The starting design is a 64-residue minibinder that lays an N-terminal loop and two helices against its target, a glutaredoxin domain-containing protein from Actinomycetes.

Target sequence: MTPTTMGDLPRTTRVAPKITVYGPPECPNCDKAMKLFDRKGITATKISVSEGDANHVYVTKTLGYETAPVVIVELENGRTVHWGGHRQDMLTALVRLCTTGLKAEQYEEEATAS

Starting design: QHGYNWKKGGKMSKKEFIRENMRSFRGMIKMIKEALKEGDYKEAKEIAEELMEDMKDFLKDLPN

In the binder's loop, Y4 and W6 form backbone hydrogen bonds with target A68 and E66, and the W6 ring sits among target residues including P24, V49, H56, V59 and V70. Along helix 1, E20 and S24 hydrogen-bond to the backbone around target H86, while M28 and M31 rest on the target helix carrying D89 and T92. Helix 2 pairs E43, E50 and D57 with target R96, R39 and K32.

All complexes here are computer models, and every binding outcome is a prediction drawn from them, not a measurement. Each step makes one or more swaps in the working design, the best binder so far.

Step 1, N5->D, leaves predicted binding about the same. The loop asparagine lies against target T67, whereas aspartate only grazes T67 and E66. A negative charge beside that glutamate offers no evident advantage, and N5 stays.

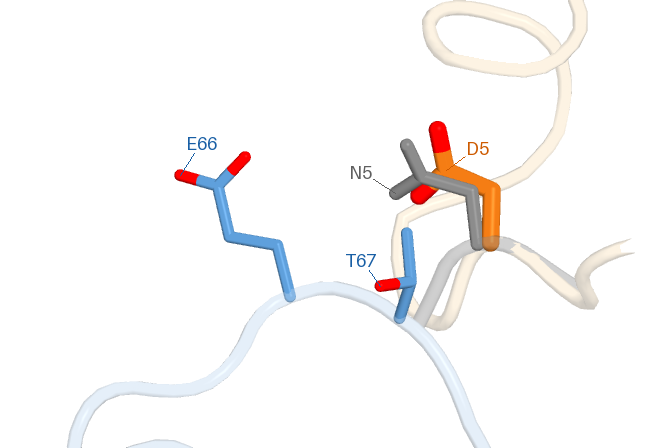
N5->D near target E66 and T67, with the old side chain gray, the new one orange and target residues blue. Dashes in these pictures mark polar contacts in a single prediction; the text counts only contacts that most of the models share.

Step 2, I47->V, is predicted to bind better and becomes the working design. Both side chains meet target T92 from helix 2. Elsewhere, binder R23 gains contact with target P3, and binder D54 forms a salt bridge with target K32. Valine is one carbon smaller, which may let the helices settle more closely against the target.

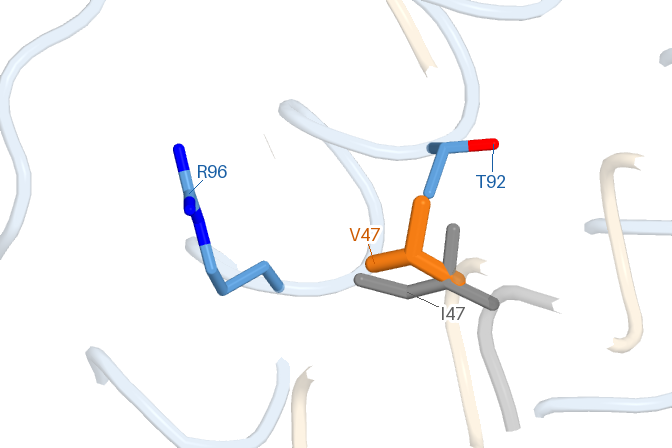
I47->V beside target T92 and R96.

In step 3, K7->Q is computed to be neutral and is not kept. Glutamine still touches target E66 from the loop but loses lysine's salt bridge, while binder M31 picks up target R96. The ion pair apparently contributes little.

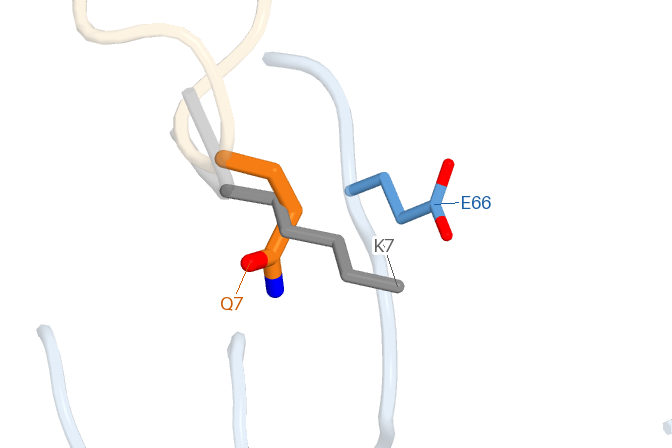
K7->Q beside target E66.

Step 4, N21->S, makes no appreciable difference to predicted binding. The helix 1 asparagine only brushes target H86, and the shorter serine has no lasting contact. Binder Q1 gains target P28 as binder D54 loses its bridge to target K32. N21 remains.

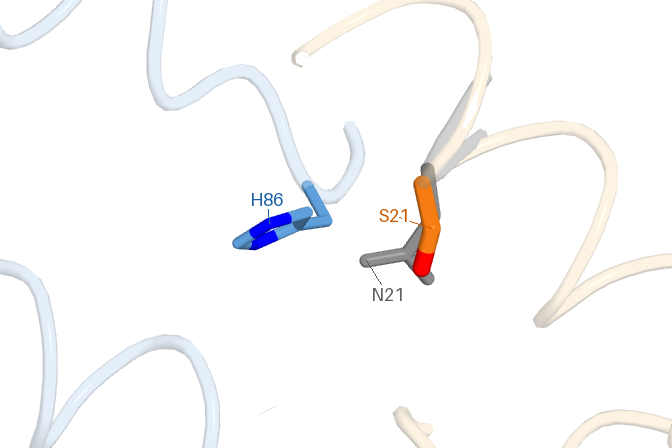
N21->S near target H86.

With Y4->F in step 5, the design is predicted to bind about as well as before. Either ring lies against target P24, and the backbone hydrogen bond to target A68 needs no side-chain hydroxyl. Binder R23 loses touch with target P3 at no clear cost, and Y4 is retained.

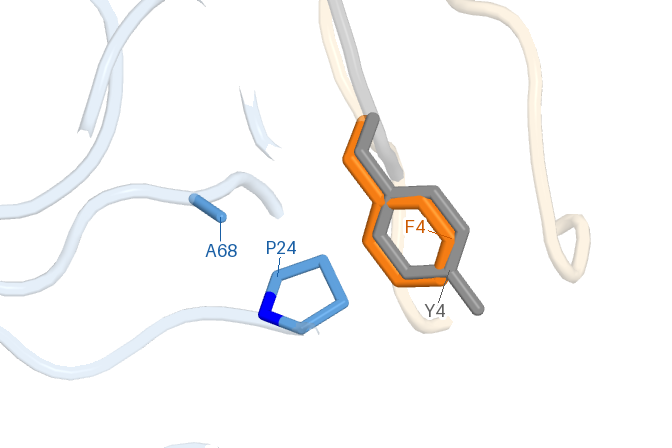
Y4->F beside target P24 and A68.

Step 6, K7->D, is computed to be neutral, so K7 stays. The swap replaces the salt bridge to target E66 with two neighboring negative charges, and binder Y4 adds contact with target A68. Tolerance of a full charge reversal suggests that water screens this pair.

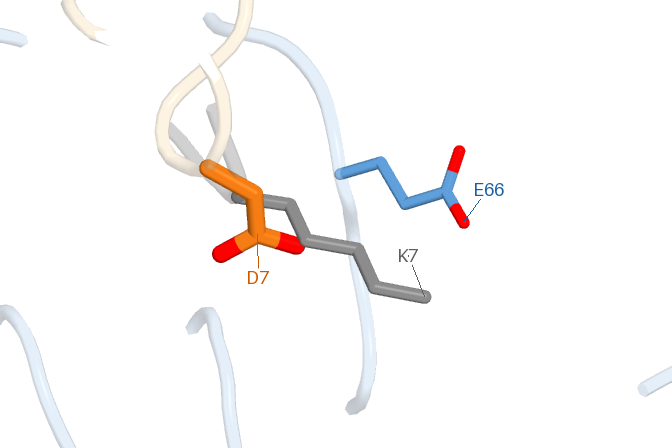
K7->D beside target E66.

Step 7, E20->Q, is computed to be favorable and is carried forward. Both helix 1 residues hydrogen-bond to target T67 and the H86 backbone, and both lie against G85 and H86. The unchanged contacts do not explain the gain. One possibility is that a neutral amide, which can both donate and accept hydrogen bonds, costs less to bury than a carboxylate.

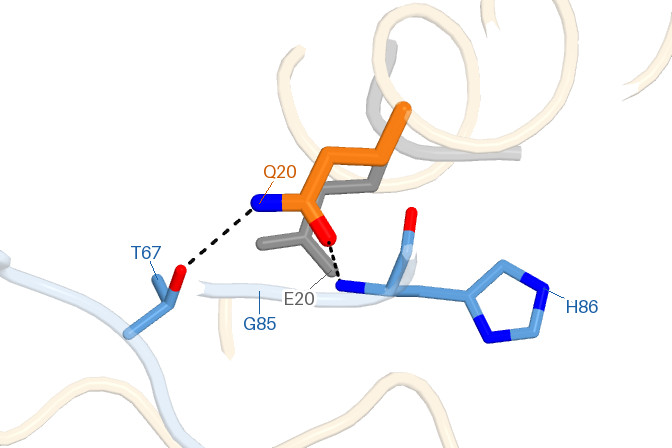
E20->Q among target T67, G85 and H86.

Step 8, Q20->H/V47->Y, is predicted to bind far worse and is discarded. Histidine touches target T67 but makes neither of glutamine's hydrogen bonds, while the bulky tyrosine still meets target T92. Binder N5 and E43 also lose their packing against target T67 and R96. This step alone cannot divide the blame between the swaps.

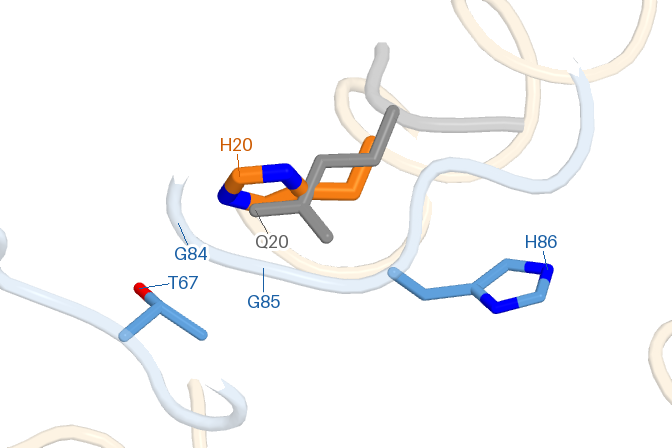
Q20->H among target T67, G84, G85 and H86.

In step 9, W6->F/S24->N is computed to be strongly unfavorable and is dropped. Beforehand, W6 fills a largely nonpolar target pocket and S24 hydrogen-bonds to the backbone of target H86 and Q88. Afterward, the binder cannot be placed reliably, so its contacts are unknown. Phenylalanine may underfill the pocket, asparagine may crowd the backbone, or both.

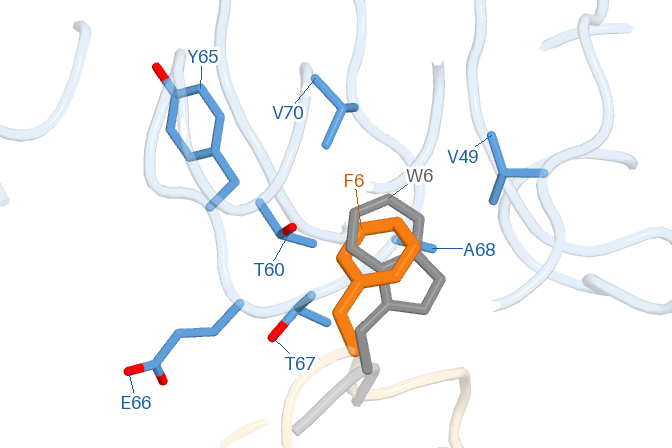
W6->F among target V49, T60, Y65, E66, T67, A68 and V70.

Step 10, S24->E, is predicted to bind much worse, and S24 stays. This single swap leaves the model without a trustworthy bound arrangement. Serine's short reach to the backbone of target H86 and Q88 suggests a tight space, probably unsuited to a long, charged side chain, especially with target D89 nearby.

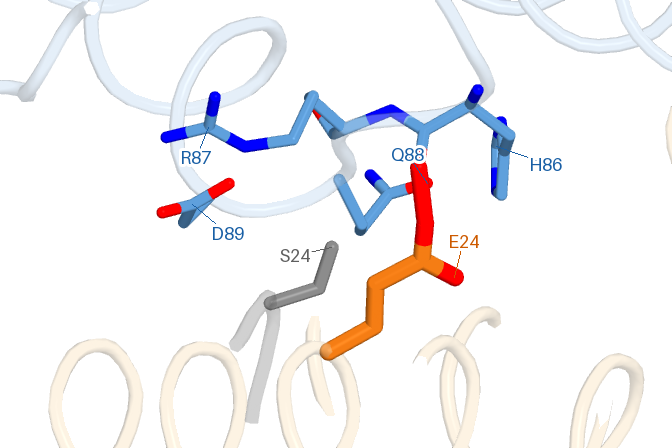
S24->E beside target H86, R87, Q88 and D89.

For M31->V in step 11, the computed effect is strongly unfavorable. Methionine extends from helix 1 to target M6, T92, A93 and R96, but valine reaches only M6. A short, branched side chain seems unable to span this patch, and it also favors helices less. The working design keeps M31.

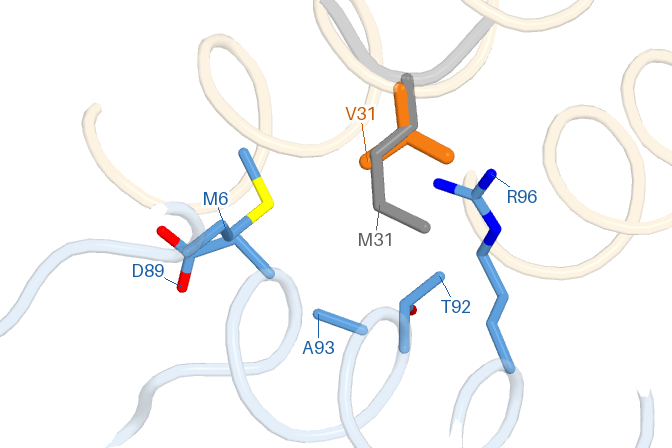
M31->V among target M6, D89, T92, A93 and R96.

Step 12, N21->L/R23->D, is predicted to bind far worse and is set aside. In the working design, N21 now hydrogen-bonds to target H86, and R23 lies against target P3 and R87 despite the like charge of the two arginines. The variant has no dependable placement. Aspartate might seem a natural partner for R87, but losing arginine's long contact surface, asparagine's hydrogen bond or both may outweigh any attraction.

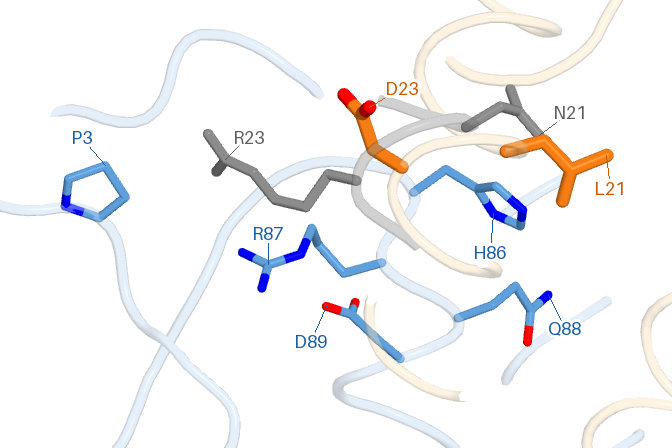
N21->L/R23->D near target P3, H86, R87, Q88 and D89.

Step 13 makes Q20->H alone, which is computed to be highly unfavorable. Histidine holds no stable target contact, so the hydrogen bonds to target T67 and H86 disappear. Binder N5 and K7 also lose packing against target T67 and E66, although binder W6 gains some with E66. The rigid ring probably cannot reproduce glutamine's geometry, and Q20 stays. This swap could account for the loss in step 8, leaving the effect of V47->Y unknown.

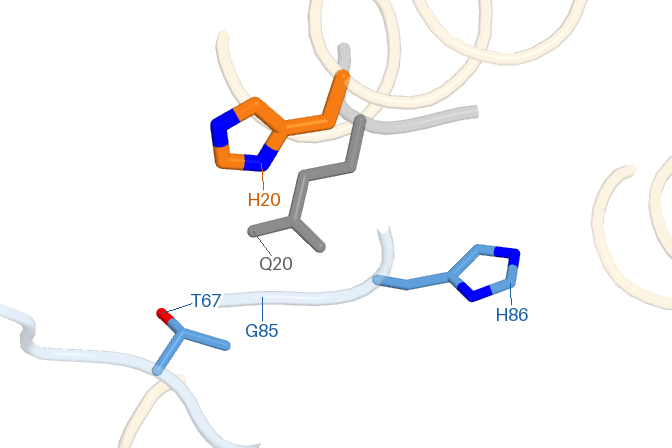
Q20->H beside target T67, G85 and H86.

Step 14, K7->N/E53->F, is predicted to bind better, and both swaps enter the working design. Asparagine gives up the salt bridge and only skims target E66. On helix 2, E53 has no steady partner, whereas phenylalanine lies against target R39, and aromatic rings often pair well with arginine. Binder W6 and E50 also gain contact with target E66 and L36. The earlier neutral swaps at position 7 point toward F53 as the source of the gain, but neither swap is tested alone.

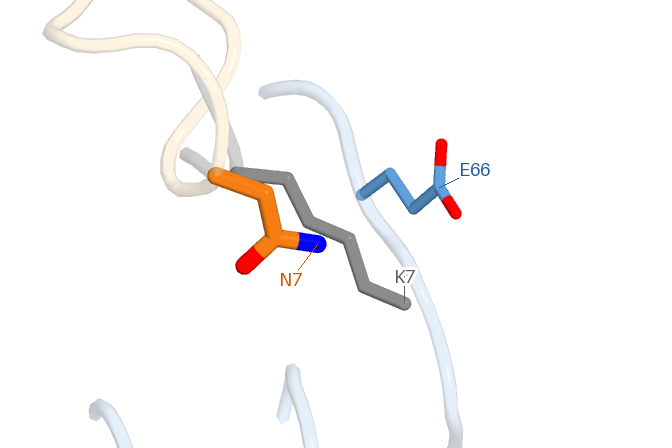
K7->N beside target E66.

Step 15, E46->D/K60->R, leaves predicted binding essentially level and is not adopted. Neither original helix 2 residue holds a steady target contact. Aspartate adds none, and arginine merely brings its positive charge near target K32.

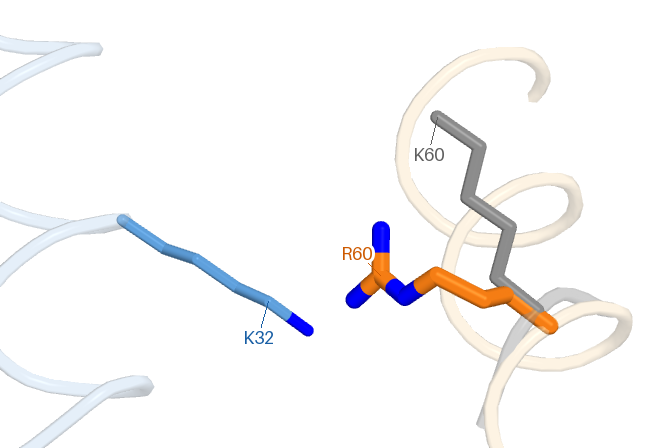
K60->R near target K32.

In step 16, E38->Q is computed to be favorable and is kept. The helix 1 glutamate has only a glancing contact with target R11, glutamine has no persistent one, and binder M31 loses touch with target R96. These contacts do not account for the improvement.

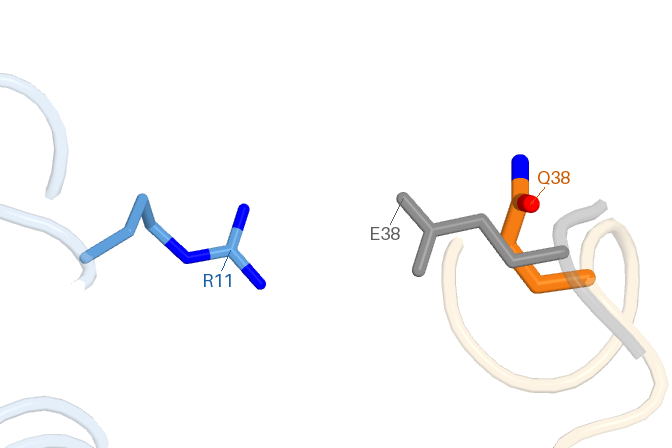
E38->Q near target R11.

Step 17, D57->Y, is predicted to bind worse, so D57 remains. Both side chains meet target K32 from helix 2, but binder E50 loses its packing against target K40. A small acid probably suits this basic surface better than a large neutral ring, which may also nudge the helix.

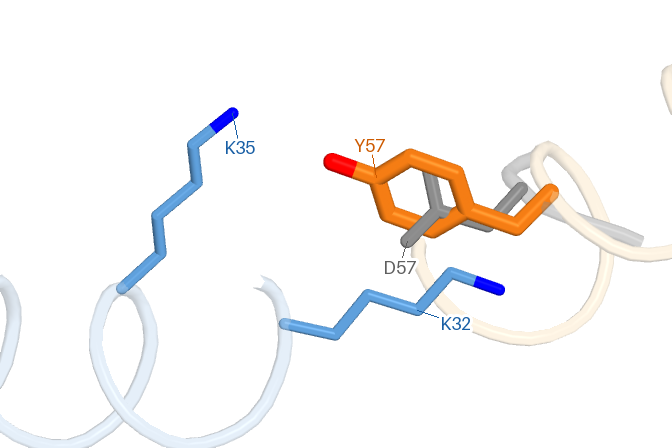
D57->Y near target K32 and K35.

The best design overall carries K7->N/E20->Q/E38->Q/I47->V/E53->F. It is predicted to bind far better than the starting design, and its interface is modeled with confidence.

Final design: QHGYNWNKGGKMSKKEFIRQNMRSFRGMIKMIKEALKQGDYKEAKEVAEELMFDMKDFLKDLPN

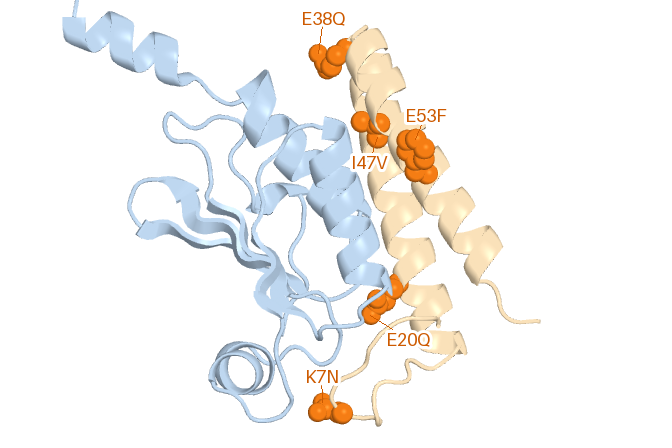
The final complex, with the target pale blue, the binder pale orange and side chains that differ from the start as orange spheres.

Against this target, the predictions favor a binder whose loop pairs with the backbone of target E66 and A68 and sets a large aromatic, W6, in the adjoining pocket. Binder position 4 accepts tyrosine or phenylalanine, and charge matters little in the swaps tried at positions 5 and 7. On helix 1 they favor glutamine at 20 to link target T67 and H86, a small serine at 24 against the target backbone, and a long, flexible methionine at 31 to reach target M6, T92 and A93. On helix 2 they favor a compact valine at 47, acids facing target K32, R39, K40 and R96, and probably an aromatic at 53 beside target R39. Glutamine is preferred to glutamate at binder position 38, for no clear structural reason.

The predictions argue against giving the binder histidine at 20, glutamate at 24, valine at 31 or tyrosine at 57. They also disfavor W6->F/S24->N and N21->L/R23->D, although those swaps are judged only as pairs.